Mutating an antibody Fv against nucleoside 2-deoxyribosyltransferase

The target is nucleoside 2-deoxyribosyltransferase from Candidatus Saccharibacteria: MQANYSNQPLHHPTPGQPAIFLAGPTPRFDVASQQLISASWRPEAVRIFAALGYEGIVYAPENHDASPQRELDLLKQARWEWEALDAATVVLFWVPRVIDRSLPTLGMPAFTTNVEFGFHIGKNPAKVIYGHPESAPKTRYLDALYTEHTGRQPGKTLEETITQAIACARALQAQDN

The starting Fv, numbered sequentially along each chain: VH: QVQLVQSGAEVKKPGSSVKVSCKASGGNFRSYAISWVRQAPGQGLEWMGWIFVRTGNTNYAQKFQGRVIITADESSNTAYMELNSLKSEDTAVYYCAKYDLWRRLLDDNEDKSDIEIWGQGTMVTVSS VL: DIVLTQTPLSLPVSLGDQASISCRSSQSLQDGDGVNWLHWYLQKPGQSPKLLIYKASNRISGVPDRFSGSGSGTDFTLKISRVEAEDLGVYFCSQDSILHPITFGAGTKLELK

A model of the two together, with the target as the first chain:
Amino acid sequence: MQANYSNQPLHHPTPGQPAIFLAGPTPRFDVASQQLISASWRPEAVRIFAALGYEGIVYAPENHDASPQRELDLLKQARWEWEALDAATVVLFWVPRVIDRSLPTLGMPAFTTNVEFGFHIGKNPAKVIYGHPESAPKTRYLDALYTEHTGRQPGKTLEETITQAIACARALQAQDN
Amino acid sequence: QVQLVQSGAEVKKPGSSVKVSCKASGGNFRSYAISWVRQAPGQGLEWMGWIFVRTGNTNYAQKFQGRVIITADESSNTAYMELNSLKSEDTAVYYCAKYDLWRRLLDDNEDKSDIEIWGQGTMVTVSS
Amino acid sequence: DIVLTQTPLSLPVSLGDQASISCRSSQSLQDGDGVNWLHWYLQKPGQSPKLLIYKASNRISGVPDRFSGSGSGTDFTLKISRVEAEDLGVYFCSQDSILHPITFGAGTKLELK
């Protein structure tokens, strides 16, 4: 298994090698204090991919050390993501949304993730795998789009969602033969 | 007003297949999810799976995966459920039901009288 | 799969009695927006199930106000304030939480003593 982070050069899959893109909210930091507001779910995801014996690439659009991204290099980040998405067999959306008015920036609202999900489910639903914890609010529209366009139920844990993504990647590569 | 009318009772031998039809009238068939639920004599209800007519996508309960095929024909407003490799335990009444996913998830209006419509049921008996 | 446990399985009553039926879920049916995805059905002899109560407490149009649903999370109750002859039959709870396959309770038979 190869974890490839957006602060590293893009690793292109070899023939027959699957690649799974980890879409969803990124770590949030307070601008003034540089303190972490909400941690990334992607380190846990990488650990689960490894534990399940996945032998492909995992694209993580964040720094490998979970540090704040440099905001002034948005074009470089966008190009990395475009190329990673083009190379990906599956786009995995994990939406651990938290909306809590007592937390800075509402915690983890994942508003941009909604737009990305809508784009990808409309463009190529066969490549989309999606899940969220049972407690995540404001997921109903995403749930309806996903269920109707794929026939699948959303994953209810990160591990279940990753398991579905690995199975999906294998199925899609079998069709390319 | 939406109505679902199912095909008539069937008697089948073990190892054979059955295909039950569910014809919709009224409303917009393309917008429906059609759910299939069975009830063995004197028993409770068991969800088998559904189809989203607009996309043709299906989801099956794990128990029936590999034996059930649910399809829909928009030209006749009819959904079908086929169950293969029949056993005596498959003797049941089979129901289709309109499941309105988008209204259930997003619509908070008070008028829910048509949110779920059931067919009359089809008795399938599996005996040698 | 989410298991729904109904109690009692048989509920003998006299006409005019109050009836109370419990449905307990193996896990919470409350989603991240506070909605409880638990529904109640009545199946009269020889008929298909008919939806009575939607999202724990909302009566379907045309259902008499003697029916009420309550509860949240894992514990739900259907009450009939004064049982009439047309209320006899089997009552099912059901859940359709989008993250889980649809499941039903085993049913409660409301019958005359």

All structures and binding outcomes here are computed predictions, not measurements.

Swapping in light-chain G32S is predicted to leave the antibody a much weaker binder. Gly32, in CDR-L1, makes a backbone-to-backbone hydrogen bond with the target's Glu134, whereas the serine design has no reliable bound structure. Glycine may allow a loop conformation, or a close approach, that a side chain prevents. The parent sequence stays.

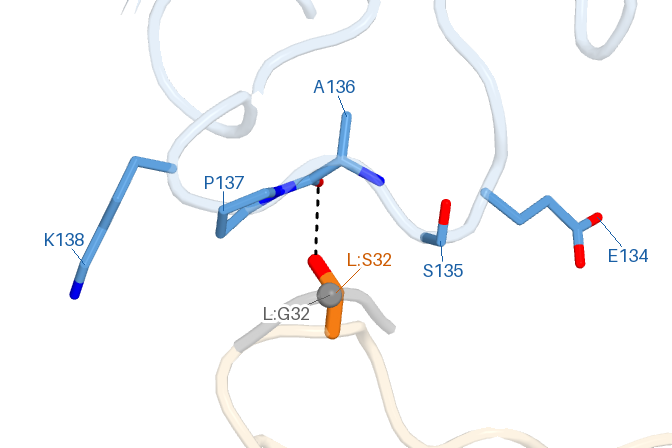
Light-chain G32S beside target residues Glu134 to Lys138, with the old side chain gray, the new one orange and the target blue. These views use one predicted model apiece and draw its polar contacts as dashes; some don't hold up in repeat predictions, and the text doesn't count them.

In the heavy-chain T55S variant, the modelled hold on the target is far weaker. Thr55, in CDR-H2, hydrogen-bonds to the backbone of target Glu148 and rests against Glu148 and His149. Serine keeps the hydroxyl but lacks the methyl, which probably supplies that packing. This complex cannot be modelled with confidence, and the mutation is dropped.

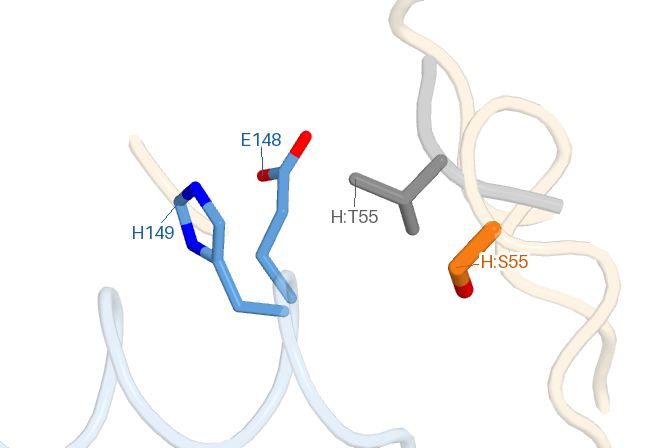
Heavy-chain T55S with target Glu148 and His149.

With light-chain I98P, the antibody is expected to hold the target about as firmly. Proline keeps this CDR-L3 position against target Asp143 but loses the backbone hydrogen bond to Gln153. Light-chain Val35 meanwhile settles against target Arg140, perhaps offsetting the loss. Proline is not carried forward.

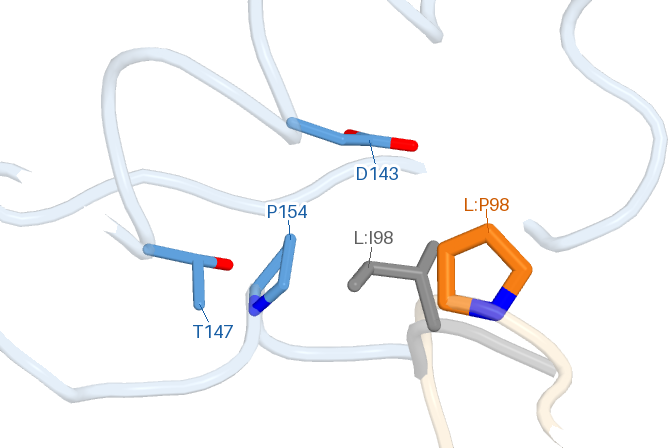
Light-chain I98P with target Asp143, Thr147 and Pro154.

Should the binder carry heavy-chain R54I with light-chain D33Q and V35T, its predicted affinity falls sharply. In the parent sequence, Arg54 forms a salt bridge with target Glu148, Asp33 pairs with target Lys138 and Arg140, and Val35 only grazes Arg140. Removing complementary charges from both chains is a plausible cause, but no convincing complex emerges and the blame cannot be divided. All three are discarded.

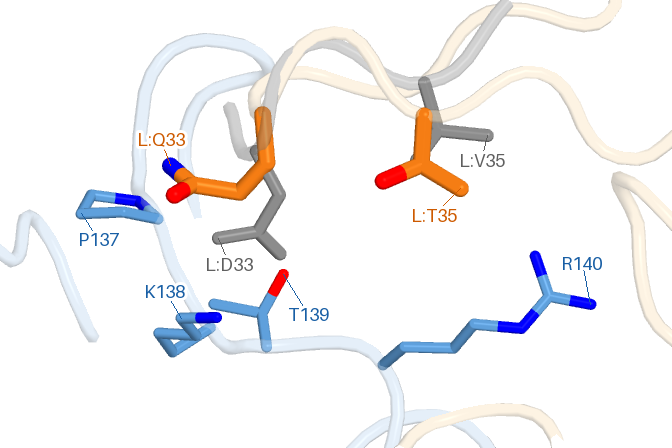
Light-chain D33Q and V35T near target Pro137, Lys138 and Arg140.

If heavy-chain F52N is made, binding is likely to be much poorer. The Phe52 ring in CDR-H2 lies over Thr147 and Glu148 at the end of a target helix. A small, polar asparagine presumably cannot cover that surface. Its placement on the target is uncertain, and phenylalanine stays.

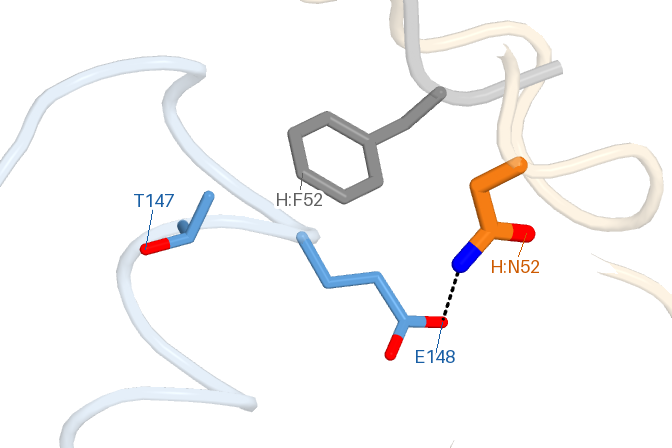
Heavy-chain F52N with target Thr147 and Glu148.

Swapping in light-chain D33A gives a far weaker binder in the prediction, with no dependable docking. Besides its salt bridges, Asp33 hydrogen-bonds to the backbone of target Lys138 and nestles against the loop around Pro137. Alanine has no carboxylate to offer this basic patch. Together with the design containing D33Q, this suggests that the charge matters, and aspartate is kept.

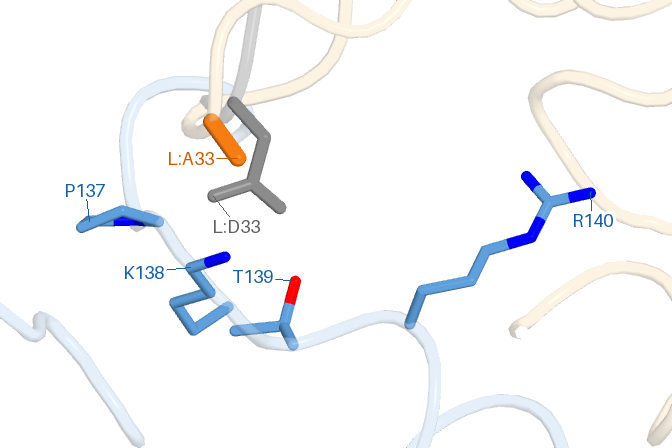
Light-chain D33A with target Pro137, Lys138 and Arg140.

In the heavy-chain N57S variant, the computed hold is weaker. Asn57, in CDR-H2, hydrogen-bonds to the backbone of target Glu148 and His149 and touches Thr150 and Gly151. Serine may be too short to do the same job, though the modelled complex is too uncertain to show it. The parent sequence is unchanged.

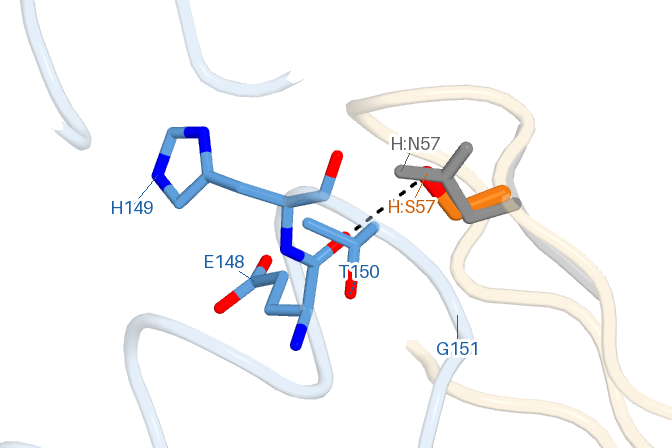
Heavy-chain N57S beside target residues Glu148 to Gly151.

With light-chain H100W, the antibody is predicted to hold the target more firmly. His100, in CDR-L3, hydrogen-bonds to target Glu134 and contacts Lys156. Tryptophan gives these up, keeps the backbone hydrogen bond to Gln153 and lays its larger ring against that residue.

The whole Fv also shifts. Light-chain Trp37 comes against target Arg140, light-chain Asp96 gains a backbone hydrogen bond to it, and heavy-chain Leu105 trades its own bond to Arg140 for contact with Tyr141. Heavy-chain Asn57 and Leu101 lose touch with target Thr150 and Thr147, respectively. The benefit may therefore come from the new seating as much as from the ring. This design becomes the parent sequence.

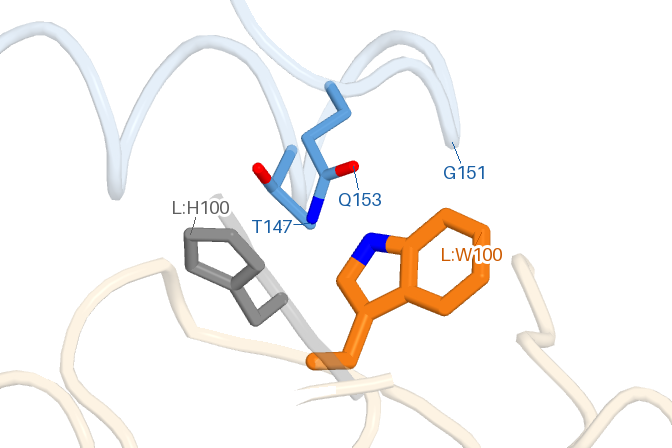
Light-chain H100W near target Thr147, Gly151 and Gln153, with the old binder superimposed on the new pose.

Should the binder also carry light-chain S97K, its affinity is expected to rise. Ser97, in CDR-L3, engages the target through a backbone hydrogen bond to Arg140. Lysine preserves that bond and reaches Glu134 to form a salt bridge, probably helping by pairing with the carboxylate that His100 used to serve. S97K joins the parent sequence.

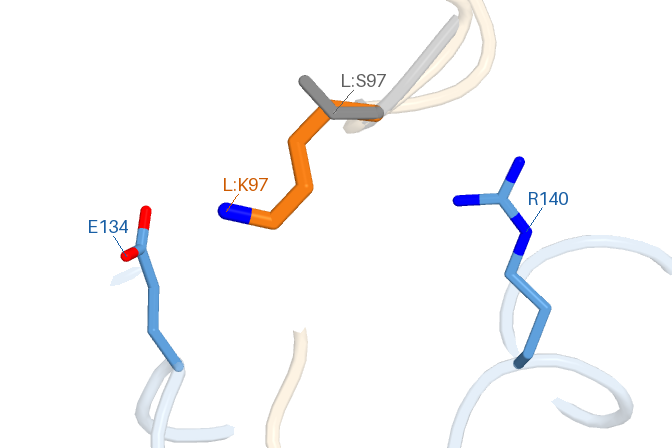
Light-chain S97K with target Glu134 and Arg140.

If heavy-chain L101F is made, binding is likely to be comparable. Leucine and phenylalanine at this CDR-H3 position both sit against Ala144 on the target helix. The larger side chain fits but finds no new partner, and the parent sequence keeps leucine.

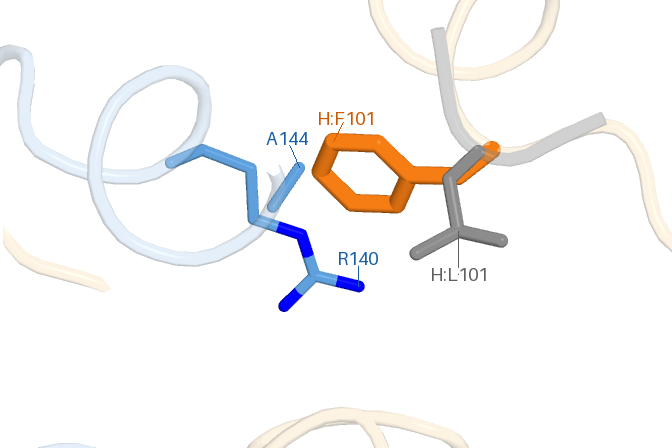
Heavy-chain L101F with target Arg140 and Ala144.

Swapping in heavy-chain W50Y, T55S and N59S together is predicted to weaken the binder. Tyr50 brushes target Thr147 just as tryptophan does. Ser55 retains the hydrogen bond to the Glu148 backbone but loses the packing against Glu148 and His149, while Ser59 merely skims Gly151, whose backbone Asn59 hydrogen-bonds to. Either loss could contribute, and the first fits the earlier inference about the threonine methyl. None is retained.

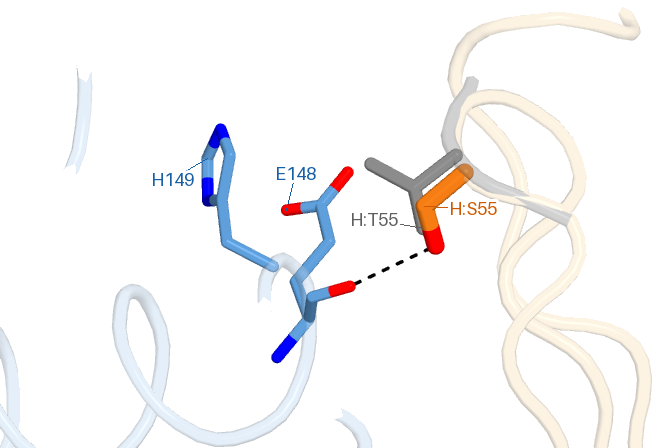
Heavy-chain T55S, one of this design's mutations, with target Glu148 and His149.

In the heavy-chain T55G variant, the hold on the target is computed to be weaker. Glycine has neither hydroxyl nor methyl and makes no lasting contact with Glu148 or His149. With serine also faring poorly here, the position appears to need threonine's shape as well as its hydrogen bond. Thr55 stays.

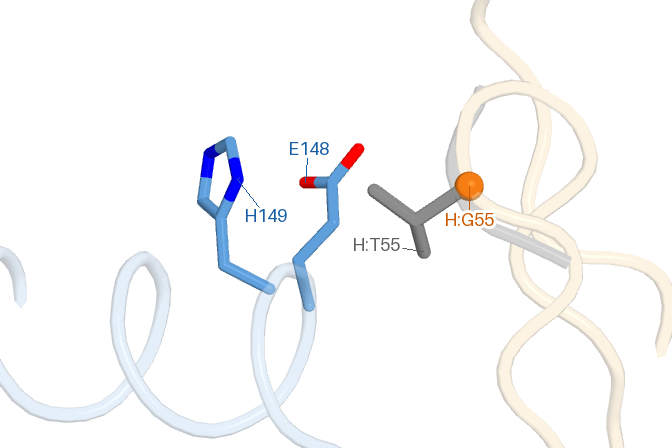
Heavy-chain T55G with target Glu148 and His149.

With heavy-chain F52N and R54Q plus light-chain W100S, the antibody is expected to hold the target far less firmly. The design removes the ring over target Thr147 and Glu148, the charge paired with Glu148 and the ring against Gln153, and yields no trustworthy complex. F52N alone is severely damaging in the starting sequence, so little can be inferred about the other two. The parent sequence stands.

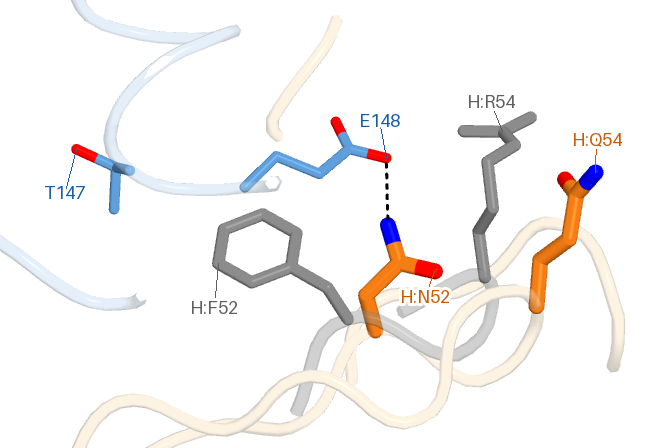
Heavy-chain F52N and R54Q with target Thr147 and Glu148.

Should the binder carry heavy-chain L101F and L106Y with light-chain I98F, its predicted affinity rises. Phe101 again simply meets target Ala144, and Tyr106 lightly touches Tyr141, where leucine by now has no stable contact. Phe98 keeps the backbone hydrogen bond to target Gln153 and the contact with Lys156 that isoleucine has in this parent, and also spreads onto Glu134. That is the clearest structural gain, and L101F alone is about neutral, but no design isolates I98F or L106Y. All three enter the parent sequence.

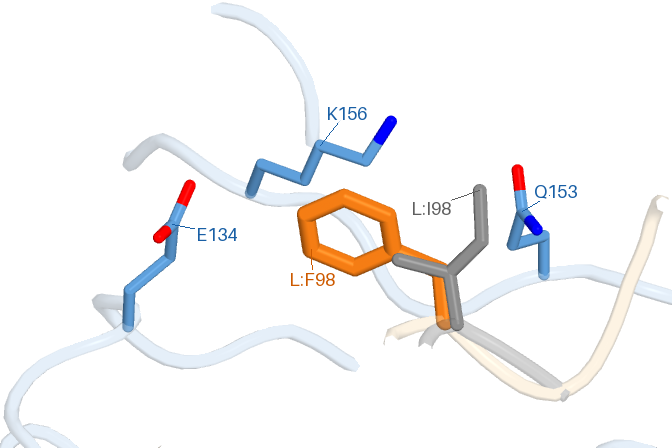
Light-chain I98F with target Glu134, Gln153 and Lys156.

If heavy-chain S31N is made, binding is likely to be much the same. Neither serine nor asparagine at this CDR-H1 position makes persistent contact with the target, so little change is unsurprising. Serine remains.

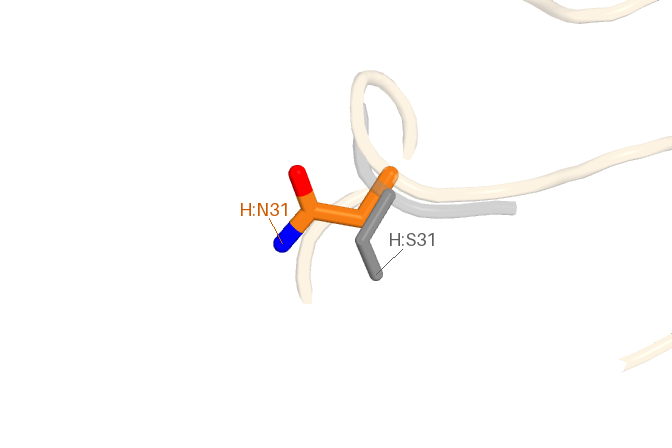
Heavy-chain S31N, with no target residue close enough to draw.

The best design carries light-chain S97K, I98F and H100W and heavy-chain L101F and L106Y. Its interface is confidently modelled, and it is predicted to bind far better than the starting Fv.

Its sequence is: VH: QVQLVQSGAEVKKPGSSVKVSCKASGGNFRSYAISWVRQAPGQGLEWMGWIFVRTGNTNYAQKFQGRVIITADESSNTAYMELNSLKSEDTAVYYCAKYDFWRRLYDDNEDKSDIEIWGQGTMVTVSS VL: DIVLTQTPLSLPVSLGDQASISCRSSQSLQDGDGVNWLHWYLQKPGQSPKLLIYKASNRISGVPDRFSGSGSGTDFTLKISRVEAEDLGVYFCSQDKFLWPITFGAGTKLELK

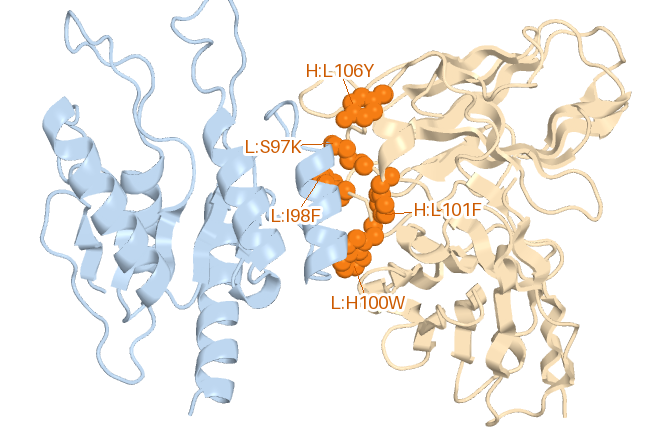
The final complex, with the target pale blue, the binder pale orange and the side chains that differ from the start as orange spheres.

Around target residues Thr147 to Gly151, the predictions favor keeping the heavy-chain arrangement: an aromatic Phe52, the branched hydroxyl side chain of Thr55, and the Asn57 amide facing the target backbone. Arg54, paired with Glu148, and Asn59 also look worth keeping, though each is changed only in combination. Along the helix, target Tyr141, Ala144 and Leu145 take hydrophobic CDR-H3 side chains, with heavy-chain Trp102 and Leu105 in place and either leucine or phenylalanine at 101.

In the light chain, they favor glycine at 32 and complementary charges: Asp33 for target Lys138, Asp96 for Arg140 in the final pose, and Lys97 for Glu134. They also favor tryptophan at 100 against target Gln153 and, less certainly, phenylalanine at 98 across Glu134 and Lys156. The changes to avoid are shrinking the CDR-H2 contact residues, giving light-chain Gly32 a side chain and stripping the charge from light-chain Asp33.